# Notebook: a nanobody against a Moraxella DUF5376 protein

## The two chains

The target was a DUF5376 family protein from Moraxella; the chain used may be a single domain of it.

Target sequence: MNINFFYKESETFKDGVFRPIAVCDGINKNYEIFCEYISELDIEFTKNIICNINESNFSFNISSESWGCEIDGDFIKIYFLYDEENPDYTSFISLNDFKFIINAWMDFLVKEDRNGVRLSLNSP

The binder was a nanobody, a single antibody domain of 117 residues that reaches its target mainly through three loops, CDR1, CDR2 and CDR3.

Starting binder: QVQLQESGGGLVEAGGSLRLSCLGSGLTIGLYLMGWFRQAPGKEREFVASISSARGSTNYADSVKGRFTISRDNAKNTVYLQMSSLKPEDTAVYYCAGEDYYGASVWGQGTQVTVSS

A model of the two together, with the target as the first chain:
């Protein structure tokens, strides 16, 4: 399974703003939701997540504006903040995948690489 | 079925204020790039403002910067356009629009705003 990072202008709004986005190219709802969560992370918030994970501080708030995100043992639970019990908006991913992908996202944002980045994952 | 419903339009004097609302049904607006367009008689529909889910980043057309503010209440599934210092040139039908993560668009039916001199 692959995750792609790239910059995209809205086709609907055509407002001249190129926004960073993460997109999963496999059929995996967990990573599709995770990509939507990641797409809401700016450089500063991403840096704070990485710093706290590296210090093993799992009590800090890593929820985005739309997505709740909680560390639950060796897994990350992602859920929609405004419909928390809807299973269509709930995802579980391994903490190891979360760490790998979030670090790659940070690197992508810092570099502002308009050619894009492709990550290959070994999904369970 | 996915729908956007605008409200809050009306007649207002120049220099006045209005707040437009856009209620989502069958969609979760927090997952969308949301925004407003307007179309005056005889003119093409033009971009007014957008708000993204990424930290609520906003963007505005030059003609409305400093006068209009877009905001979102995800708990109420509603997007707002606060319009201040209104001018006769702001007279138009205002449309709410959204674009999902996959690039598909949804549009409201519009609400009329008329600014009298």
């Amino acid at each position: 399974m692959n995750i792609n990072f790239f910059y995209k202008e809205s086709e609907t709004f055509k407002d001249g703003v190129f926004r960073p986005i993460a997109v999963c190219d496999g059929i995996n709802k967990n990573y599709e939701i995770f990509c939507e969560y990641i797409s809401e992370l700016d450089i500063e918030f991403t840096k704070n997540i990485i710093c706290n994970i590296n210090e093993s501080n799992f009590s800090f708030n890593i929820s985005s504006e739309s997505w709740g995100c909680e560390i639950d043992g060796d897994f990350i639970k992602i859920y929609f903040l405004y419909d928390e019990e809807n299973p269509d908006y709930t995802s579980f991913i391994s903490l190891n995948d979360f760490k790998f992908i979030i670090n790659a996202w940070m690197d992508f944002l810092v570099k502002e690489d308009r050619n894009g980045v492709r990550l290959s994952l070994n999904s369970p | 079925q996915v729908q956007l419903q605008e409200s809050g339009g009306g007649l207002v004097e120049a220099g006045g204020s209005l707040r437009l609302s856009c209620l989502g049904s069958g969609l979760t607006i927090g997952l969308y790039l949301m925004g407003w367009f307007r179309q005056a008689p005889g003119k093409e529909r033009e971009f007014v403002a957008s708000i993204s889910s990424a930290r609520g980043s906003t963007n505005y057309a030059d003609s409305v910067k400093g006068r209009f503010t877009i905001s979102r209440d995800n708990a109420k599934n509603t997007v707002y356009l606060q319009m201040s210092s209104l001018k006769p040139e702001d007279t138009a039908v205002y449309y709410c629009a959204g674009e999902d993560y996959y690039g598909a668009s949804v549009w409201g039916q519009g609400t009329q705003v008329t600014v009298s001199s």

Both chains are numbered sequentially from the first residue shown, not by an antibody scheme. The structures and the outcomes below were all computed; nothing was measured at the bench.

## The site before any swap

The modelled site on the target combined greasy and charged patches. CDR1 lay over two of them: binder Leu31 packed on the target's Trp67, Phe80 and Tyr89, while binder Leu33 sat against Phe13 and Arg19. CDR2 ran past the target's Asp15, Glu40 and Glu65. In CDR3, binder Glu99 hydrogen-bonded to the target's Ser10 and Thr12, and binder Tyr101 reached Ile21, Val23, Cys35 and Glu36. Each round below changed the current lead, which at the outset was the starting binder.

## Ser53, Tyr101 and Leu33

Round 1 tried Ser53→Glu in CDR2. Relative to the current lead, the swap was predicted not to alter the association with the target. Ser53 had packed on the target's Glu40 and hydrogen-bonded to it. Glu53 kept only loose contact with Glu40, Glu65 and Ser66. An acidic side chain beside two target glutamates would be expected to gain little, yet losing the serine's hydrogen bond carried no visible cost either. The lead stayed as it was.

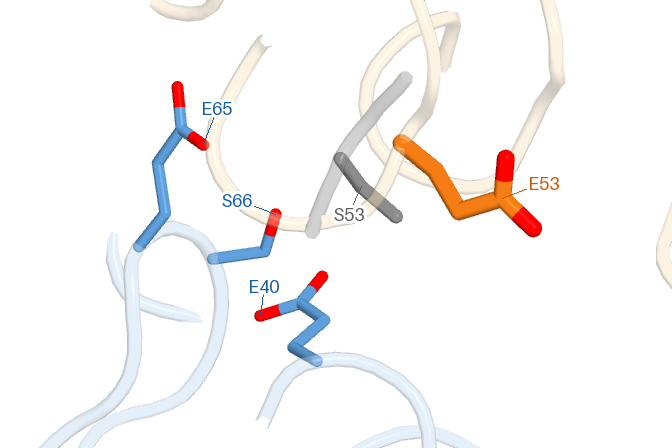
Close-up of Ser53→Glu, with the old side chain in gray, the new one in orange and the target's Glu40, Glu65 and Ser66 in blue. The close-ups each come from a single predicted structure, whose polar contacts are dashed; only those that persist from model to model count as bonds in the text.

Round 2 paired two swaps, Ser53→Gly in CDR2 and Tyr101→Trp in CDR3. The double variant was predicted to grip the target less tightly. Gly53, with no side chain, was left with faint contact to the target's Glu40 and Glu65. Tyr101 had packed on Ile21, Val23, Cys35 and Glu36, and its side chain had hydrogen-bonded to the backbone of Ala22. Trp101 kept Val23, Cys35 and Glu36 but lost Ile21 and the Ala22 bond, while its own backbone bonded to the target's Lys8. The lost contacts at 101 may have mattered, but this round alone could not divide the blame. The lead was unchanged.

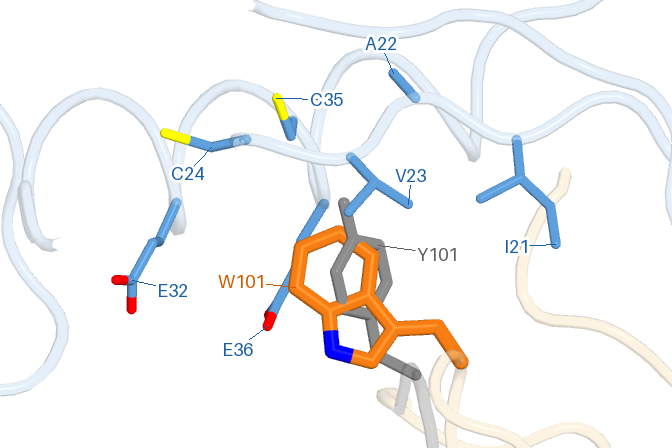
Close-up of Tyr101→Trp, with the target's Ile21, Ala22, Val23, Cys24, Glu32, Cys35 and Glu36.

Round 3 tried Leu33→Pro in CDR1. Incorporating it was predicted to reduce affinity by a wide margin. Leu33 had packed on the target's Phe13 and Arg19. With proline there, the model gave no placement for the residue that could be trusted, so there were no new contacts to compare. Proline is rigid and restricts the backbone, which may have disturbed the loop. The swap was dropped.

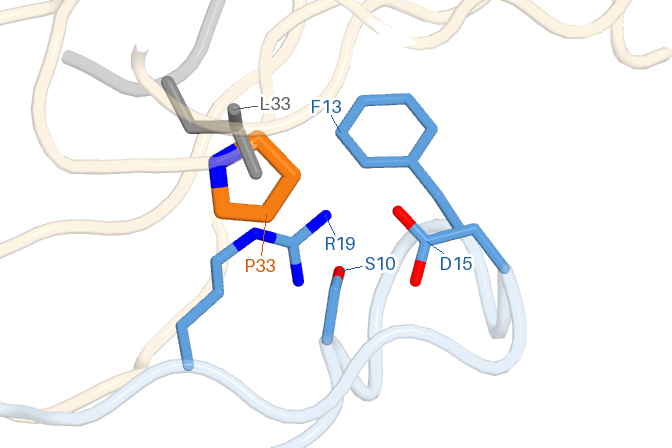
Close-up of Leu33→Pro, with the target's Ser10, Phe13, Asp15 and Arg19.

## Asn59, Ser53 and Tyr101

Round 4. Change: Asn59→Ser in CDR2. Predicted effect on the binder's hold on the target: neither tighter nor looser. The side chain of Asn59 had hydrogen-bonded to the backbone of the target's Asp15 and packed on Val17. The shorter Ser59 came near both residues but held neither firmly. That contact therefore seemed to contribute little in the model. The lead stayed in place.

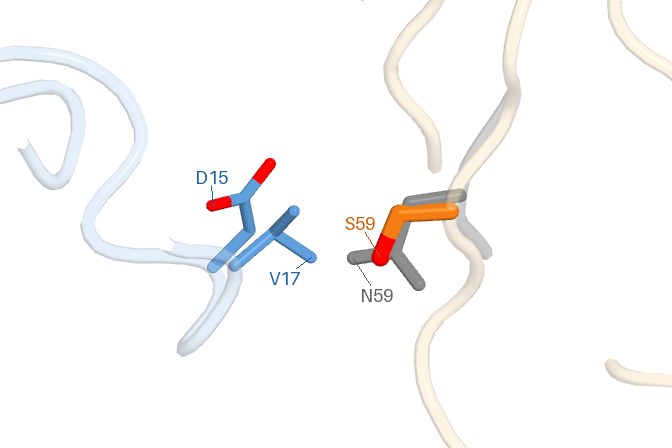
Close-up of Asn59→Ser, with the target's Asp15 and Val17.

Round 5 took Ser53→Gly by itself. The variant's predicted grip on the target was no tighter or looser than before. As in the earlier pair, the hydrogen bond and packing on the target's Glu40 gave way to slight contact with Glu40 and Glu65. Since removing the side chain cost nothing noticeable here, the loss in round 2 most likely came with Trp101. The lead did not change.

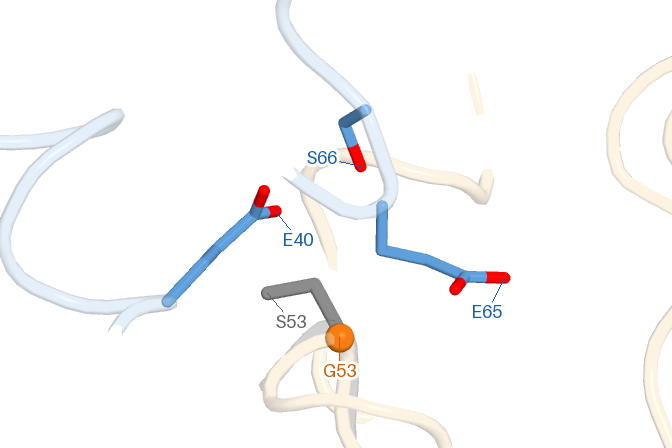
Close-up of Ser53→Gly, with the target's Glu40, Glu65 and Ser66.

Round 6 tried Tyr101→Asn in CDR3. Relative to the current lead, the swap was predicted to strengthen the association with the target. Tyr101 had packed on Ile21, Val23, Cys35 and Glu36 and bonded to the backbone of Ala22. Asn101 kept only the packing on Ile21 and added a hydrogen bond to Glu36. Nearby, binder Tyr102 began to pack on the target's Val23, while binder Ser53 lost its hydrogen bond to Glu40. On balance the contacts shrank, so they do not explain the gain. Asn101 was carried forward into the new lead.

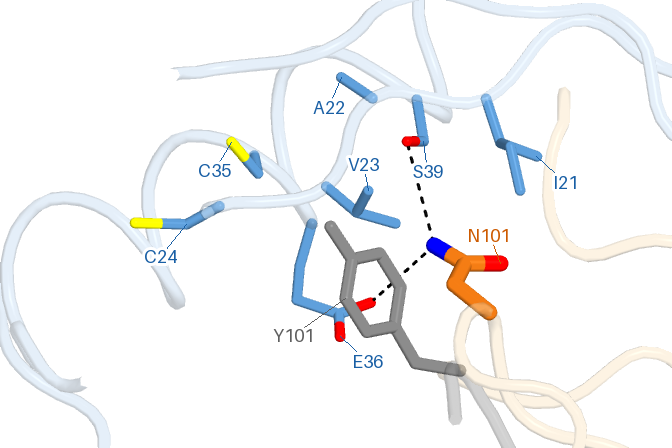
Close-up of Tyr101→Asn, with the target's Ile21, Ala22, Val23, Cys24, Cys35, Glu36 and Ser39.

## CDR2 and CDR3 beside Phe13, and the tips of CDR1 and CDR3

Round 7 combined Ser52→Tyr in CDR2 with Ala97→Trp in CDR3. This form of the binder was predicted to grip the target far less tightly. Ser52 had scarcely met the target's Arg19, and Tyr52 packed on it. Ala97 had packed on Phe13, and Trp97 covered both Phe13 and Thr12. Yet the whole binder shifted: Thr28 lost Phe80, the backbone of Gly30 lost its bond to Ser66, and Leu31 lost Trp67, although Leu27 and Ile29 picked up new greasy contacts. Two large side chains replacing two small ones may have forced that shift, but which one did more is unknown. The lead was kept.

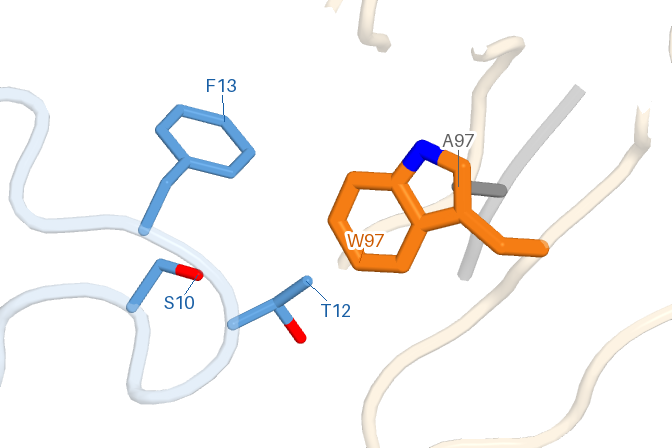
Close-up of Ala97→Trp, with the target's Ser10, Thr12 and Phe13.

Round 8 tried Thr28→Arg in CDR1. Incorporating it was predicted not to alter affinity. Thr28 had packed on the target's Phe80. Arg28 kept that contact, added Tyr89 and formed a salt bridge with Asp83, a sensible match of opposite charges. Elsewhere, binder Arg55 lost its packing on Asp42, and Asn101 lost its hydrogen bond to Glu36. Those losses may have offset the gain. The lead remained as before.

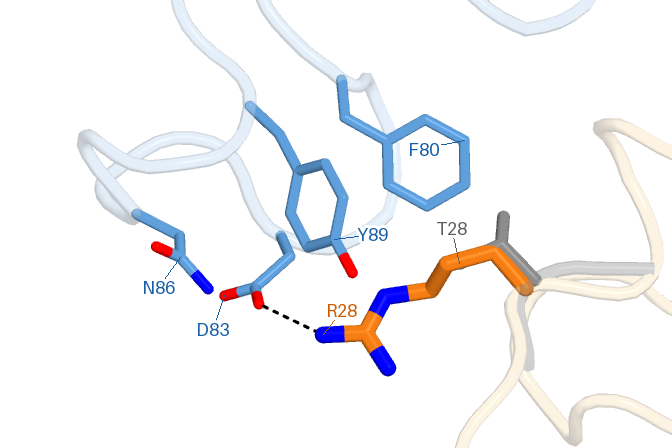
Close-up of Thr28→Arg, with the target's Phe80, Asp83, Asn86 and Tyr89.

Round 9. Change: Asp100→Asn in CDR3. Predicted effect on the binder's hold on the target: neither tighter nor looser. Asp100 had made only marginal contact with the target's Lys8, and Asn100, which is uncharged, made no lasting contact at all. The backbone bond from Gly30 to the target's Ser66 also disappeared. With so little contact to begin with, a neutral result was unsurprising. The lead stood.

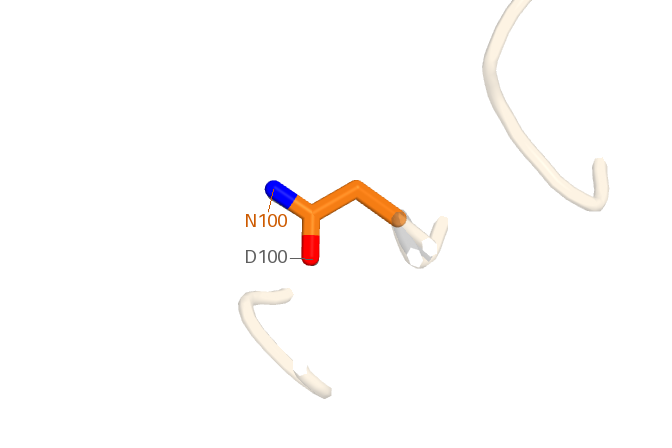
Close-up of Asp100→Asn, where no target residue is close enough to be drawn.

Round 10 returned to CDR2 with Asn59→Ile. The variant's predicted grip on the target was no tighter or looser than before. Ile59 kept the packing on the target's Val17 but, having no polar group in its side chain, lost the hydrogen bond to the backbone of Asp15. Along with the serine result, this suggested that the position tolerated quite different side chains. Asn59 stayed in the lead.

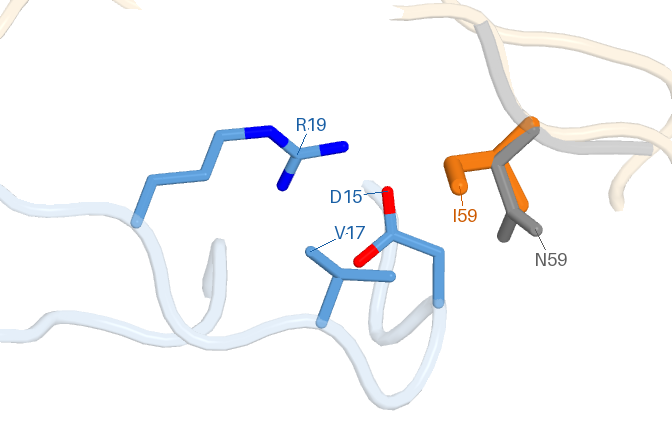
Close-up of Asn59→Ile, with the target's Asp15, Val17 and Arg19.

## The CDR1 tip over Phe80 and Tyr82

Round 11 made two swaps together in CDR1, Thr28→Phe and Gly30→Val. Relative to the current lead, the pair was predicted to strengthen the association with the target. Thr28 had packed on Phe80 alone; Phe28 packed on Phe80, Tyr82 and Tyr89. Gly30 had offered only a backbone bond to Ser66; Val30 packed on Ser66, Phe80 and Tyr82. Binder Asn74 also gained a hydrogen bond to Glu65, while Ala75 lost its contact with Tyr82. Added greasy surface against an aromatic patch is a likely reason, though the two swaps were not separated. Both were carried forward.

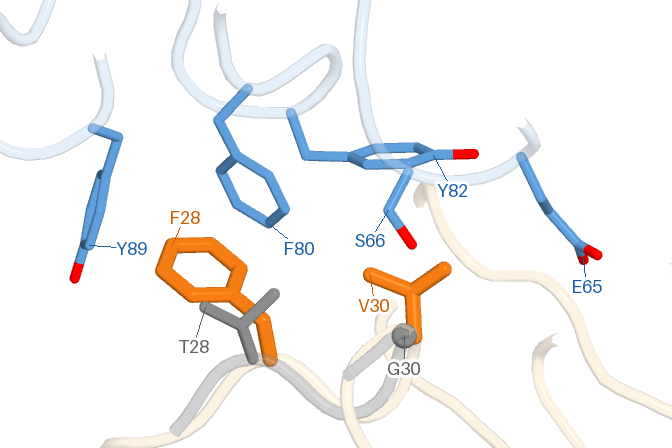
Close-up of Gly30→Val and Thr28→Phe, with the target's Glu65, Ser66, Phe80, Tyr82 and Tyr89.

Round 12 tried Phe28→Val, leaving Val30 in place. This form was predicted to grip the target less tightly. Phe28 had packed on Phe80, Tyr82 and Tyr89, whereas the smaller Val28 reached only Phe80. Binder Arg55 also lost its salt bridge with the target's Asp42. The missing aromatic contact probably accounted for part of the loss, which suggested that Phe28 mattered to the pair. Phe28 was retained.

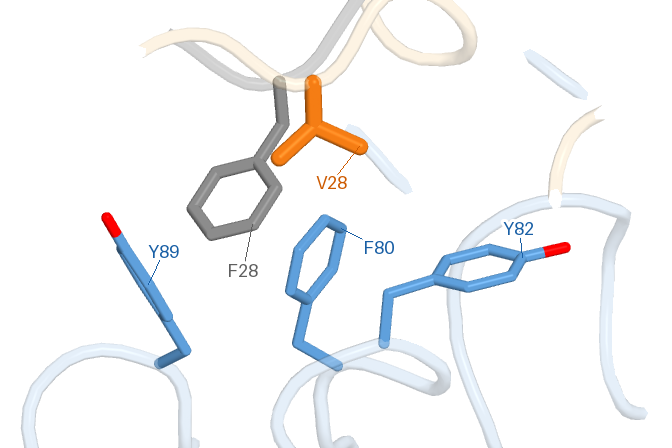
Close-up of Phe28→Val, with the target's Phe80, Tyr82 and Tyr89.

## Ser50, Leu33 and position 101

Round 13 tried Ser50→Phe in CDR2. Incorporating it was predicted to reduce affinity. Ser50 had packed on the target's Phe13 and hydrogen-bonded to Asp15. Phe50 packed on Phe13, Asp15 and Arg19 but could not replace the side chain's hydrogen bond. Around it, Phe28 lost Tyr82, Leu33 lost Arg19 and Phe47 lost Asp15, while Phe37 gained Thr12. The larger side chain seemed to crowd its neighbours. Ser50 was kept.

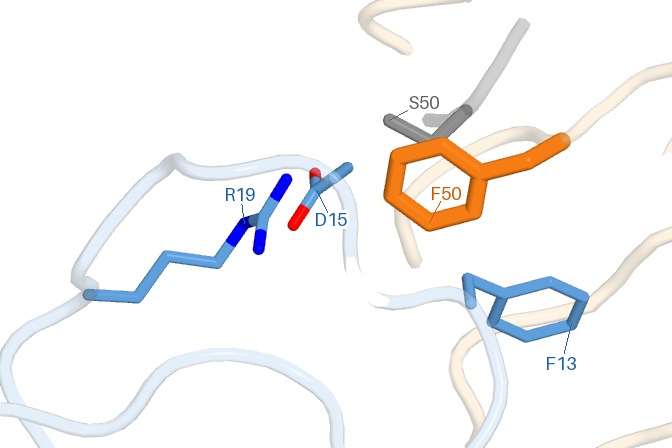
Close-up of Ser50→Phe, with the target's Phe13, Asp15 and Arg19.

Round 14. Change: Leu33→Asp in CDR1. Predicted effect on the binder's hold on the target: looser. Asp33 still packed on Phe13 and Arg19, and it formed a salt bridge with Arg19. Gains appeared at Phe37, Asn59 and the backbone of Asn101, against one loss, Ser105 from Thr12. The contact list therefore looked no poorer. One possible reason is the cost of placing a charge against greasy Phe13. Leu33 stayed.

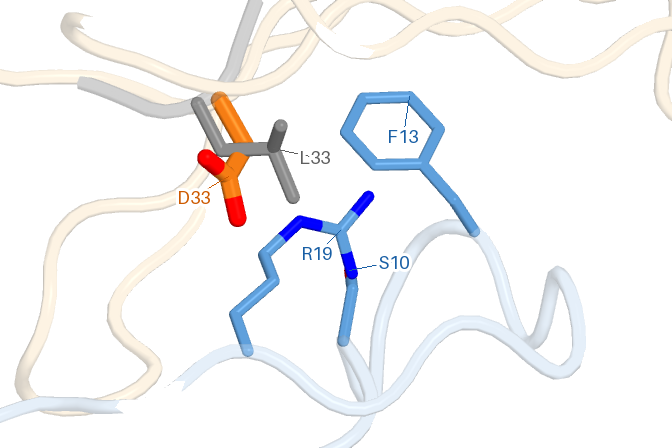
Close-up of Leu33→Asp, with the target's Ser10, Phe13 and Arg19.

Round 15 tried Asn101→Tyr in CDR3, restoring the original residue, now beside Phe28 and Val30. The variant's predicted grip on the target was tighter than before. Asn101 had packed on Ile21 and hydrogen-bonded to Glu36. Tyr101 packed on both, and its side chain bonded to the backbone of Ala22. The backbone of Val30 also gained a bond to Ser66, while Tyr102 lost Val23. The broader contact may have helped, but the opposite swap had also been favored in round 6, so the preference appeared to depend on the rest of the binder. Tyr101 joined the lead.

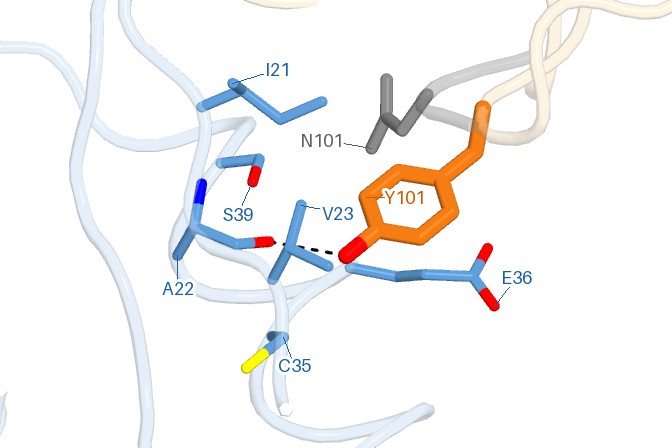
Close-up of Asn101→Tyr, with the target's Ile21, Ala22, Val23, Cys35, Glu36 and Ser39.

## Gly98, Leu33 and Ser50

Round 16 tried Gly98→Trp in CDR3. Relative to the current lead, the swap was predicted to weaken the association with the target severely. Gly98 had only brushed the target's Phe13, and Trp98 found no stable contact of its own. Phe28 lost Tyr82, the backbone of Val30 lost Ser66, and Ser50 lost a hydrogen bond to Arg19. Contacts gained by Tyr32, Asn74 and Tyr101 did not make up for this. Tryptophan's bulk probably disturbed the surrounding loops. Gly98 was kept.

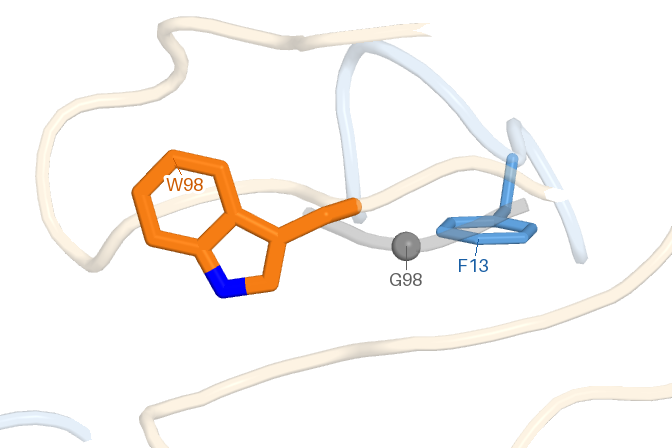
Close-up of Gly98→Trp, with the target's Phe13.

Round 17 repeated Leu33→Asp, this time with Tyr101 in the lead. This form was again predicted to grip the target less tightly. Asp33 packed on Phe13 but lost Arg19, and no salt bridge formed. The backbone of Val30 lost its bond to Ser66, Ser50 its bond to Arg19, and Ser53 its packing on Glu40; Phe37 gained Thr12. An acidic side chain again seemed a poor substitute for a greasy one beside Phe13. Leu33 remained.

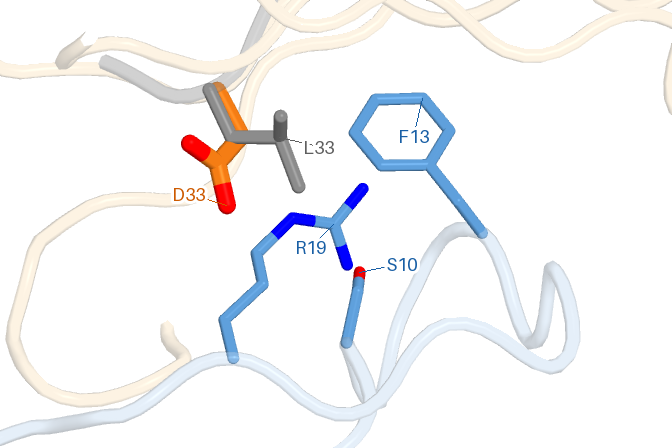
Close-up of Leu33→Asp in the lead carrying Tyr101, with the target's Ser10, Phe13 and Arg19.

Round 18 tried Ser50→Arg in CDR2. Incorporating it was predicted to reduce affinity. In this lead, Ser50 packed on Phe13 and hydrogen-bonded to both Asp15 and Arg19. Arg50 kept Phe13 and formed a salt bridge with Asp15, but it lost the bond to Arg19. Two positive charges close together may have cancelled the benefit of the new pairing. Ser50 stayed in the lead.

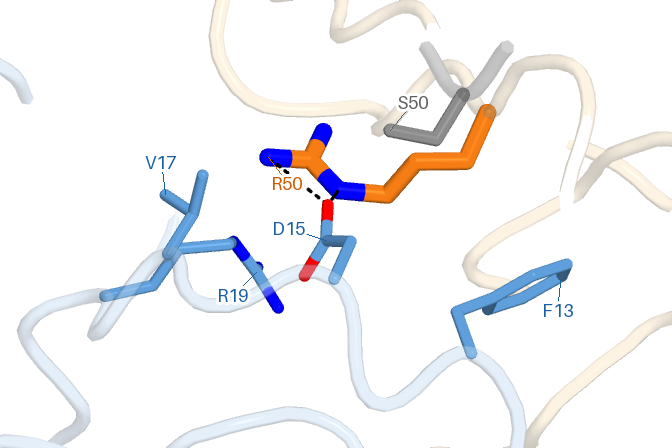
Close-up of Ser50→Arg, with the target's Phe13, Asp15, Val17 and Arg19.

## The design that stood at the end

The overall best was the lead from round 15. Because position 101 had returned to tyrosine, it differed from the starting binder only by Thr28→Phe and Gly30→Val, and it was predicted to bind far more strongly than that start.

Final binder: QVQLQESGGGLVEAGGSLRLSCLGSGLFIVLYLMGWFRQAPGKEREFVASISSARGSTNYADSVKGRFTISRDNAKNTVYLQMSSLKPEDTAVYYCAGEDYYGASVWGQGTQVTVSS

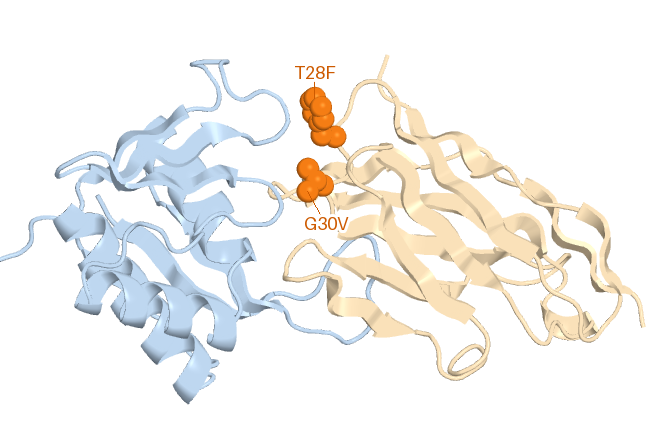
The whole final complex, with the target in pale blue, the binder in pale orange and the side chains that differ from the start shown as orange spheres.

## What this target wants from a binder

The predictions favored a greasy CDR1 tip over the target's Phe80 and Tyr82. Phenylalanine at 28 outdid valine there, while arginine did no better than the original threonine despite its salt bridge. Valine at 30 arrived together with Phe28, so its own share is unknown.

Beside the target's Phe13, they favored leucine at 33; aspartate lost in two different leads, and proline did much worse. At 50, small, polar serine was preferred to both phenylalanine and arginine, so bulk is best avoided there, even when it brings a matching charge. Glycine at 98 should also stay small. Large side chains at 52 and 97 are a risk, though they were tried only as a pair.

At 101, tyrosine suited the final binder and asparagine suited the starting one, so this residue is best retested whenever CDR1 changes. Tryptophan looked unfavorable, having lost in a pair whose other swap was neutral alone. Positions 53, 59 and 100 tolerated every single swap tried, which makes them reasonable places to adjust other properties. Binder Glu99 kept its hydrogen bonds to Ser10 and Thr12 in the final model, but it was never varied, so its importance remains an expectation.

The broader lesson is that an added contact was not reliably an improvement. Several swaps gained a salt bridge or more packing and still came out level or worse, often while neighbouring contacts slipped away. For this target, the predictions favored greasy side chains over the aromatic patch and small ones where the loops sit close.